User: The target is a Tsi6 domain-containing protein from Gammaproteobacteria.

Target sequence: MKDIDLLTKLLGECETRLRRTPDFRPLMIVKEEVQYLVALMEGKTKDRSNLANIQIGLLAVREFEADDPEFAELIFQAADVVKKLR

Starting nanobody, numbered sequentially along the chain: QVKLQESGGGLVQPGGSLRLSCASSVPISIFLLMGWYRQAPGKQRELVAGILSNGQTYYADSVKGRFTISRDDAKNTVFLQMNSLTTEDTAVYYCNARKIRNYERYDYWGQGTQVTVSS

Structure prediction before any mutation:
């Protein structure tokens, strides 16, 4: 799976869950950070300064792994993309 | 094969301190996340602290301000400094390391080290 395809899938899973819980802050953060990563990978931004502050890996462990392990797995895969970009 | 070896557990009085170490047989830079979990008798294993490859850290609310996770990549070791210990901290402490490769997750666990806080 290409990294961009992974990130696009994760965005879709974020949006599906936000339709049910639209103001869940940790999920909004995951979506926002993944949107930044997509923009970076598509060349829509060259600003790499936010890579250091990406927190999706910690959010996956804290908020999602116990109750939503398949979603958390997608987030861990995305966190590995961040590691490679750094 | 990846092997994780915990050390530093033991018996300590309330208010005391211990430092746990988790030595890895491979460079820890290959892991996305390393962390400490604990399991008390009759309870589920719970995450205590985690550290990502970029140095970001997470702590369970019950240990925040008392425990510090750190990493030393040159020694292939992750540490947990535990201060102001209470009897509620009594548990077996397990080191975990998580690697992603080719979109697959690999989890590695140590055998655990006992921490007992007792008068």
């Amino acid at each position: 799976m290409k990294d961009i395809d992974l990130l696009t899938k994760l965005l879709g899973e974020c949006e599906t869950r936000l339709r049910r819980t639209p103001d869940f802050r940790p999920l909004m953060i995951v979506k926002e950070e993944v949107q930044y990563l997509v923009a970076l990978m598509e060349g829509k931004t060259k600003d790499r300064s936010n890579l250091a502050n990406i927190q999706i890996g910690l959010l996956a462990v804290r908020e999602f792994e116990a109750d939503d392990p398949e979603f958390a797995e997608l987030i861990f895969q995305a966190a590995d993309v961040v590691k490679k970009l750094r | 094969q990846v092997k994780l070896q915990e050390s530093g557990g033991g018996l300590v009085q309330p208010g005391g301190s211990l430092r746990l170490s988790c030595a890895s047989s491979v460079p820890i830079s290959i892991f996305l996340l390393m962390g400490w979990y604990r399991q008390a008798p009759g309870k589920q294993r719970e995450l205590v602290a985690g550290i990502l490859s970029n140095g970001q850290t997470y702590y369970a609310d019950s240990v925040k301000g008392r425990f510090t996770i750190s990493r030393d990549d040159a020694k292939n070791t992750v540490f947990l400094q535990m201060n102001s210990l209470t009897t509620e901290d009594t548990a077996v402490y397990y080191c975990n390391a998580r690697k992603i490769r080719n979109y697959e997750r690999y989890d590695y666990w140590g055998q655990g080290t006992q921490v007992t806080v007792s008068s």

All structures and binding effects here come from computation, not measurement. What does Leu52Arg do in the binder's CDR2?

Model: It is predicted to destabilize the complex severely. Leu52 rests against the target's Gly57 and Leu58, whereas the arginine variant has no reliable placement on the target. A likely reason is that this nonpolar patch offers a charged group nothing in exchange for the water it must shed. The starting design remains the template, the best design so far.

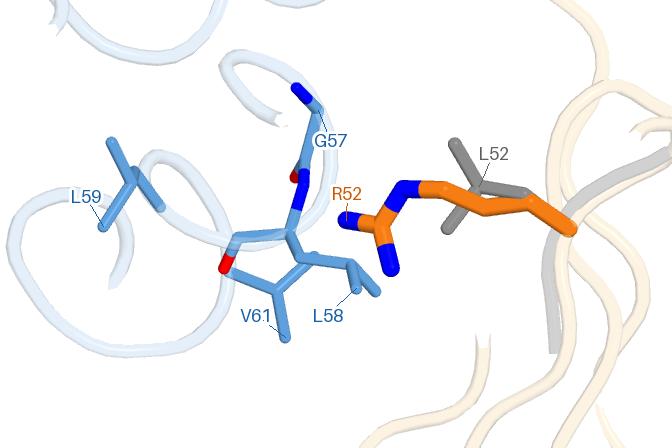
Leu52Arg laid onto the template's pose near Gly57, Leu58 and Val61, with the old side chain gray, the new one orange and target residues blue. Throughout, dashed lines are the polar contacts of just the one model drawn; the discussion ignores those that don't recur across predictions.

User: What about Arg105Trp, in CDR3?

Model: The predicted effect is strongly negative. Arg105 forms salt bridges with the target's Glu65 and Glu73 and also lies against Glu73. Tryptophan is bulky and uncharged, so it cannot replace those ion pairs, which may be why no convincing bound structure emerges.

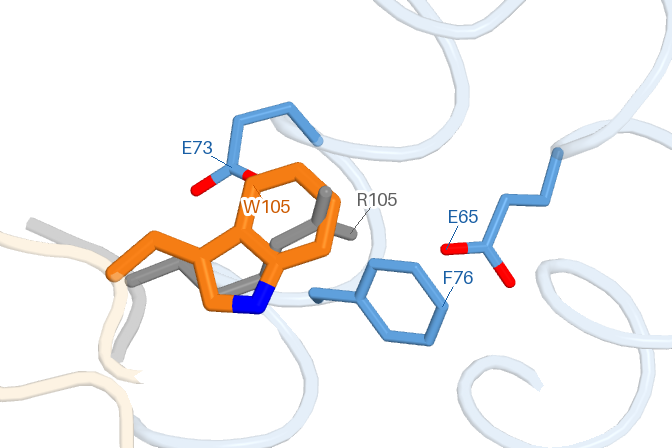
Arg105Trp overlaid on the template's pose, with target residues Glu65, Glu73 and Phe76.

User: How does Leu32Gln fare in CDR1?

Model: It is expected to hurt badly. Leu32 makes hydrophobic contact with Phe76 and Ala79 on a target helix, and with glutamine the binder's position becomes uncertain. The two side chains are similar in size, so the polar amide is probably a poor match for this greasy surface.

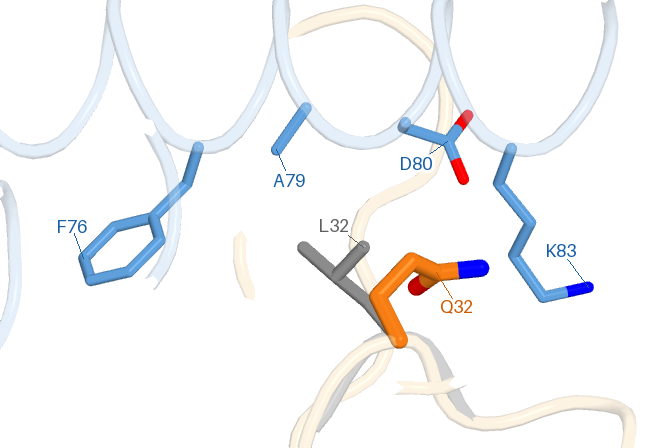
Leu32Gln superimposed on the template's pose, beside target residues Phe76 and Ala79.

User: And its neighbor, Leu33Val?

Model: This substitution is predicted to destabilize the complex. Leu33 only grazes the target's Val61 and Phe76, yet the valine variant cannot be placed with confidence. Valine is shorter and branches next to the backbone, so it may fall short of the target or alter the shape of CDR1.

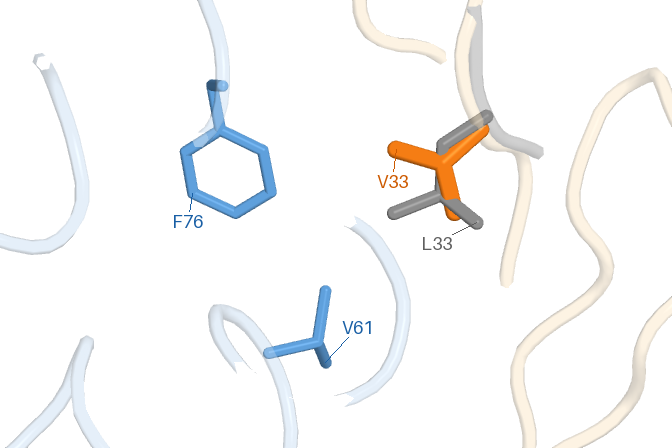
Leu33Val with target residues Val61 and Phe76.

User: What happens with Ile100Arg in CDR3?

Model: The predicted effect is negative. Ile100 sits against the target's Phe76, Gln77 and Asp80. Arginine could in principle pair with Asp80, but there is no dependable model of the variant complex to support that. Losing a compact hydrophobic group beside Phe76 plausibly outweighs any attraction between charges.

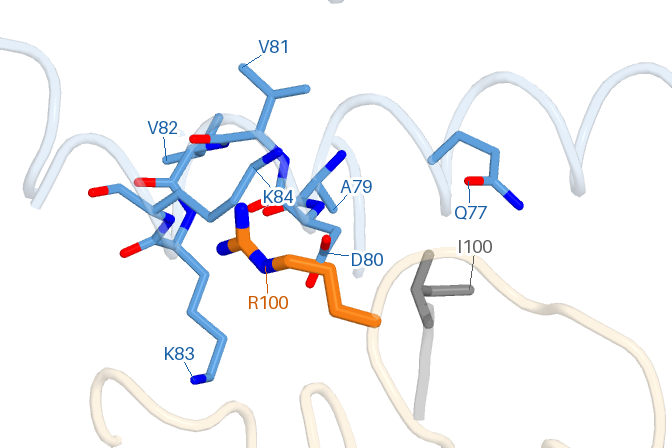
Ile100Arg laid onto the template's pose, near target residues Gln77, Asp80, Lys83 and Lys84.

User: And Ile100Thr at the same position?

Model: It is expected to hurt a great deal, and it too leaves the binding arrangement unresolved. Threonine keeps isoleucine's branching but is smaller and carries a hydroxyl. Together, the two variants suggest that the target surface around Phe76 needs nonpolar bulk from this position.

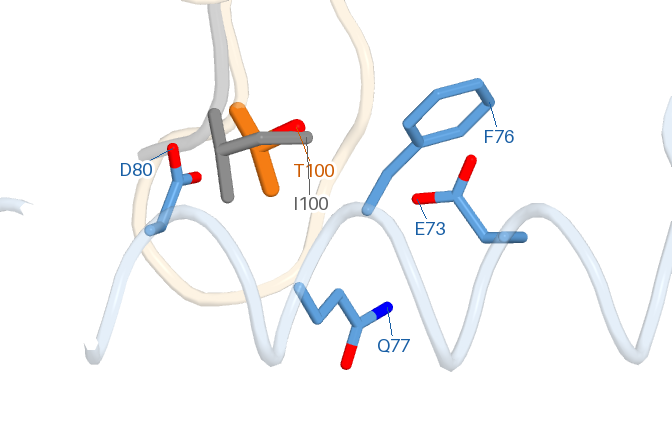
Ile100Thr with target residues Phe76, Gln77 and Asp80.

User: What does Tyr103Ile do, further along CDR3?

Model: It is predicted to destabilize the complex greatly. Tyr103 hydrogen-bonds to the backbone of the target's Met1 and Asp3 and to the Asp3 side chain. It also leans on Met1 and Gln77, while its own backbone bonds to Gln77. The variant has no well-defined bound position, presumably because isoleucine lacks the reach and the hydroxyl to engage the target's N-terminus.

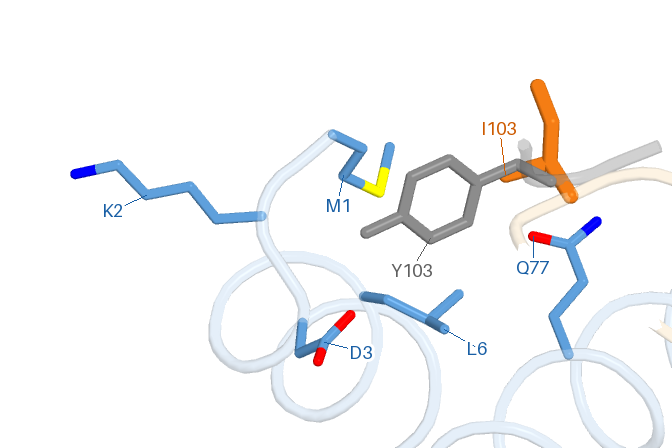
Tyr103Ile with target residues Met1, Asp3 and Gln77.

User: How about Glu104Arg, next to it?

Model: This is predicted to stabilize the complex, and the variant becomes the template. Neither glutamate nor arginine keeps a lasting contact with the target. Elsewhere, the binder's Tyr58 picks up the target's Val61, while framework Leu47 loses touch with Val61 and CDR3 Arg98 with the target's Phe76. These shifts do not clearly explain the gain. The charge reversal may suit a target face bearing Glu65, Glu73 and Asp80, but that is an inference.

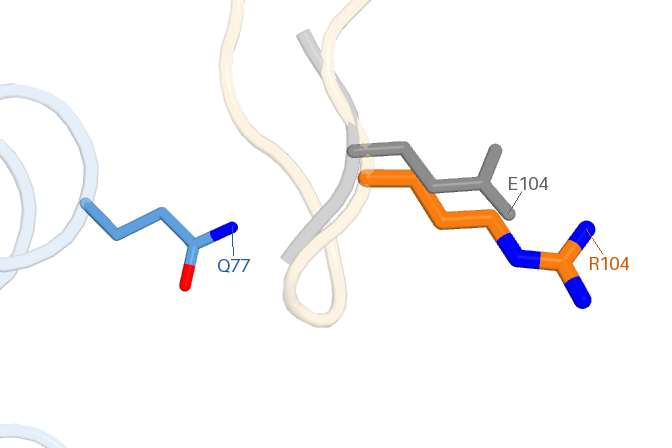
Glu104Arg with target residue Gln77.

User: On that template, what is the effect of Ser29Gly in CDR1?

Model: The predicted effect is essentially neutral, so the template keeps serine. Ser29 hydrogen-bonds to the target's Lys83 through its backbone, and glycine does the same. The side chain appears to add little.

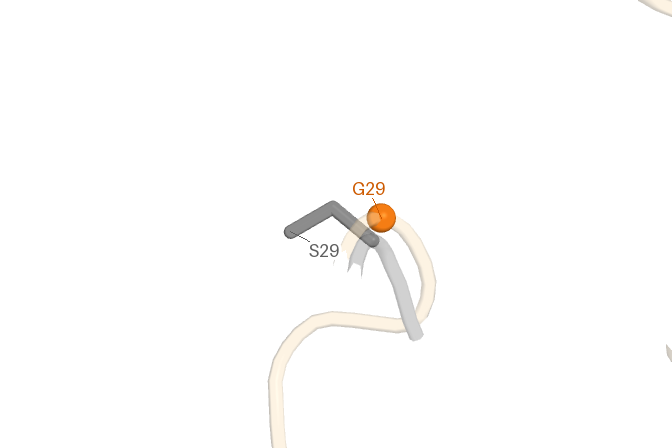
Ser29Gly, with no target residue close enough to be drawn.

User: What about Tyr103Ser?

Model: It is expected to hurt severely. The template's tyrosine still bonds to the target's Met1 and Asp3, while the serine variant yields no trustworthy complex. Serine has a hydroxyl but holds it close to the backbone. Taken with the isoleucine result, this suggests that the site needs a polar tip carried on a long, rigid ring.

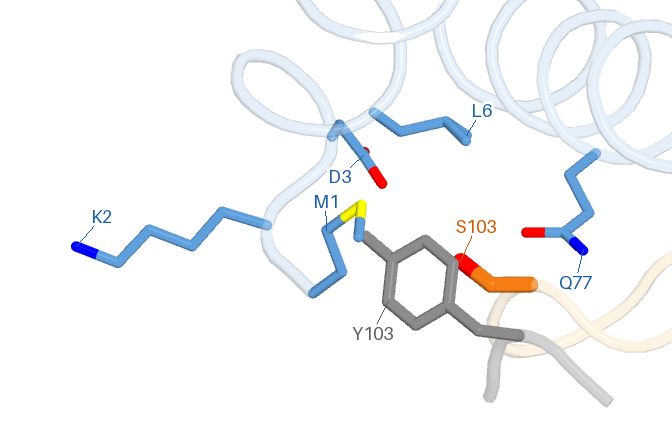
Tyr103Ser with target residues Met1, Asp3 and Gln77.

User: How does Leu32Val compare with the template?

Model: The predicted effect is large and negative. Leucine reaches the target's Phe76 and Ala79, but with valine it is unclear how the binder sits. Since both valine and glutamine do poorly, position 32 seems to require leucine's length as well as its nonpolar character.

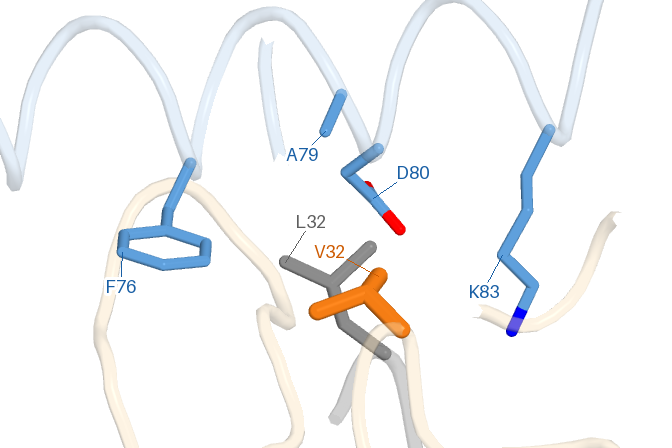
Leu32Val with target residues Phe76 and Ala79.

User: What does Arg105Tyr do?

Model: It is predicted to destabilize the complex sharply. In this template, Arg105 forms a salt bridge with the target's Glu73. Tyrosine could donate a hydrogen bond to a carboxylate, but it brings no positive charge, and the variant settles into no clear binding mode.

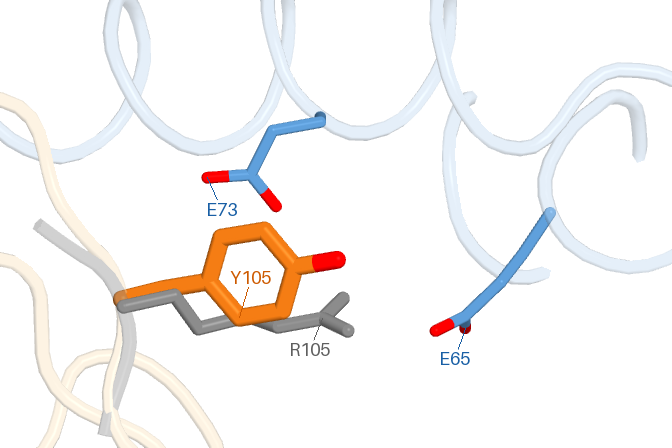
Arg105Tyr overlaid on the template's pose, with target residues Glu65 and Glu73.

User: And Arg105Asn?

Model: This is also expected to hurt greatly, again without a credible bound structure. Asparagine is neutral and probably too short to reach the target's Glu73. A small polar residue thus shares the fate of two aromatics, which points to the lost charge as the common problem.

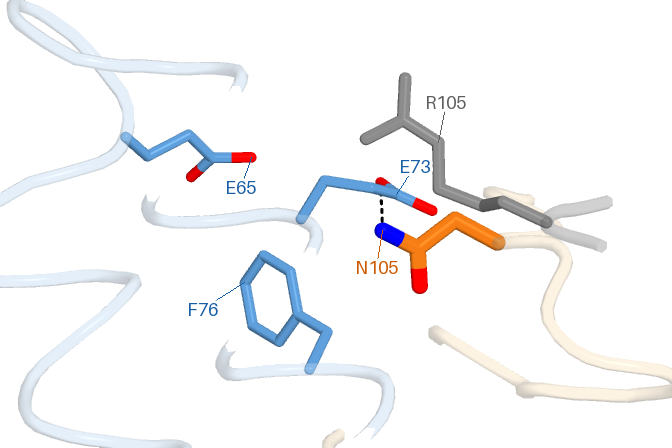
Arg105Asn with target residues Glu65, Glu73 and Phe76.

User: What happens with Leu33Met?

Model: It is expected to help, and it joins Glu104Arg in the template. Where leucine only brushes the target's Val61, methionine settles against both Val61 and Phe76. Its longer, flexible, unbranched chain probably fills hydrophobic space that leucine leaves open.

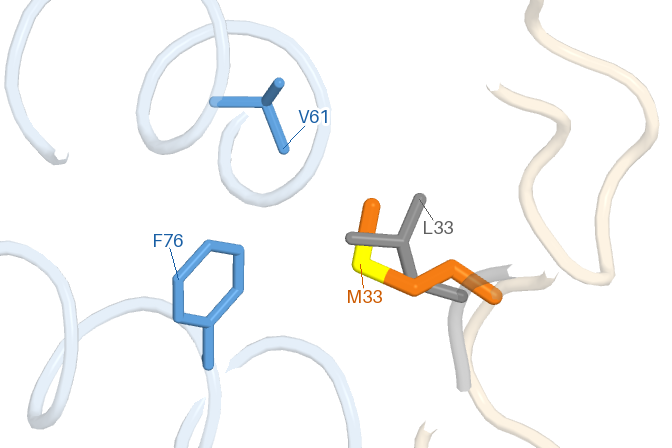
Leu33Met with target residues Val61 and Phe76.

User: From there, what about Met33Ile?

Model: The predicted effect is negative, so methionine stays. Isoleucine retains the contact with the target's Phe76 but gives up Val61. Like valine, it branches next to the backbone and extends less far than methionine, which supports the idea that reach matters here.

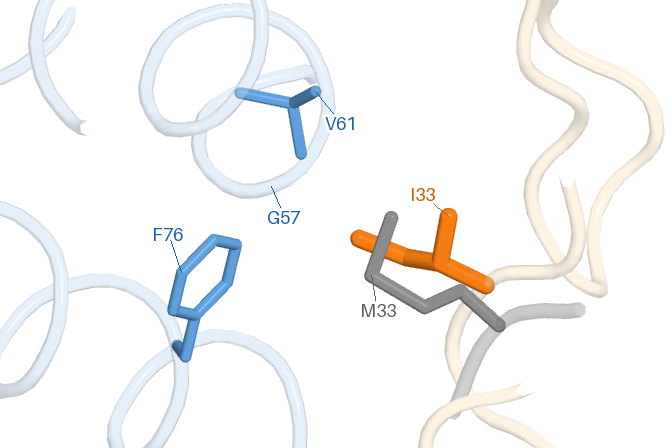
Met33Ile with target residues Gly57, Val61 and Phe76.

User: How does Leu52Phe fare?

Model: It is predicted to stabilize the complex substantially and is carried into the template. Phenylalanine keeps leucine's contacts with the target's Gly57 and Leu58 and adds Val61. Glycine has no side chain, so it can leave a shallow opening on a helix, and a flat ring plausibly covers that well. Arginine's poor result suggests that added size must be nonpolar.

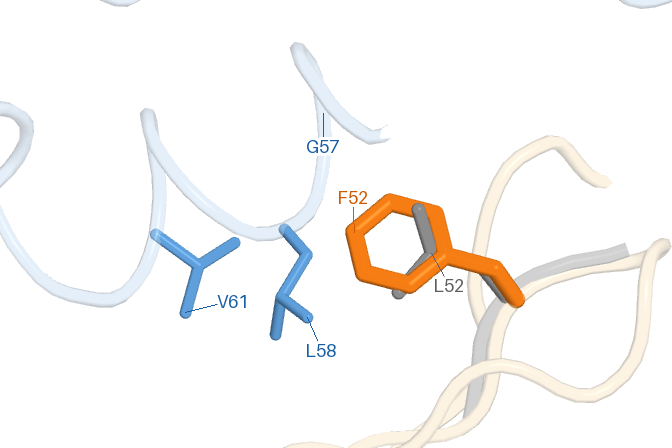
Leu52Phe with target residues Gly57, Leu58 and Val61.

User: What does Ser29Asn do?

Model: It is expected to make no appreciable difference, and the template is unchanged. The backbone hydrogen bond to the target's Lys83 persists, as it does with glycine. Elsewhere, the binder's Tyr103 loses a contact with the target's Lys2, at no evident cost.

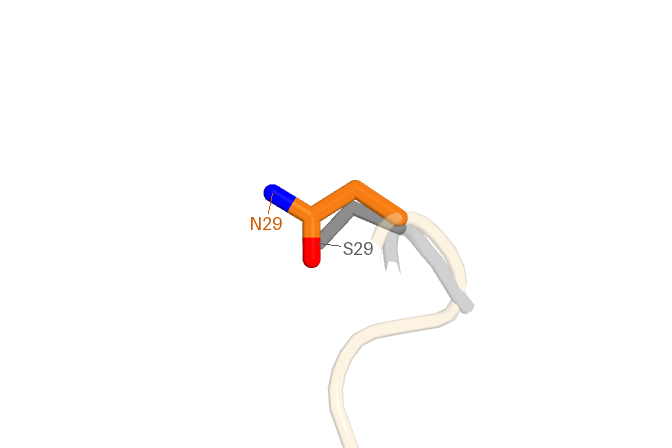
Ser29Asn, with no target residue near enough to appear.

User: Which design is best overall?

Model: The Leu33Met/Leu52Phe/Glu104Arg variant, which is predicted to form a far more stable complex than the starting design and has a confidently modelled interface.

Its sequence: QVKLQESGGGLVQPGGSLRLSCASSVPISIFLMMGWYRQAPGKQRELVAGIFSNGQTYYADSVKGRFTISRDDAKNTVFLQMNSLTTEDTAVYYCNARKIRNYRRYDYWGQGTQVTVSS

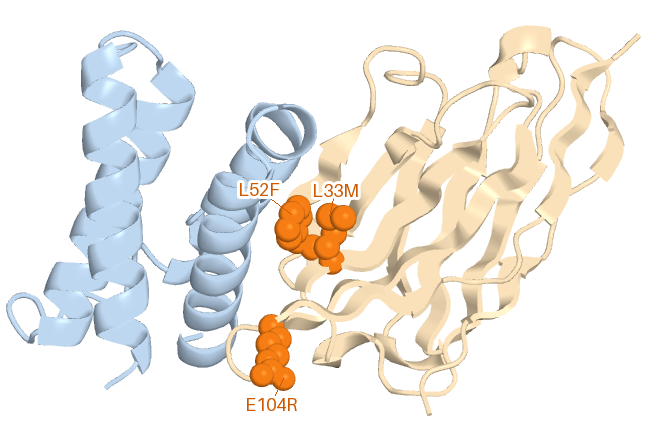
The whole final complex, with the target pale blue, the binder pale orange and the side chains of Leu33Met/Leu52Phe/Glu104Arg as orange spheres.

User: What does this target want from a binder?

Model: The predictions favor a closely fitted hydrophobic center. That means an aromatic ring at binder position 52 over the target's Gly57, Leu58 and Val61, a flexible methionine at 33 reaching Val61, and leucine at 32 and isoleucine at 100 against Phe76.

Around that center, they favor specific polar partners: Arg105 for the target's Glu65 and Glu73, and Tyr103 for the N-terminal stretch around Asp3. Arginine is preferred to glutamate at 104 despite having no steady contact, while position 29 bonds through its backbone and accepts serine, glycine or asparagine. The binder's Ser53, Asn54, Gln56, Tyr58 and Arg98 also meet the target in the model, but no variant tests them.

The changes to avoid, on these predictions, are polar or charged side chains at 32, 52 and 100, valine at 32, valine or isoleucine at 33, smaller replacements for Tyr103, and loss of the positive charge at 105.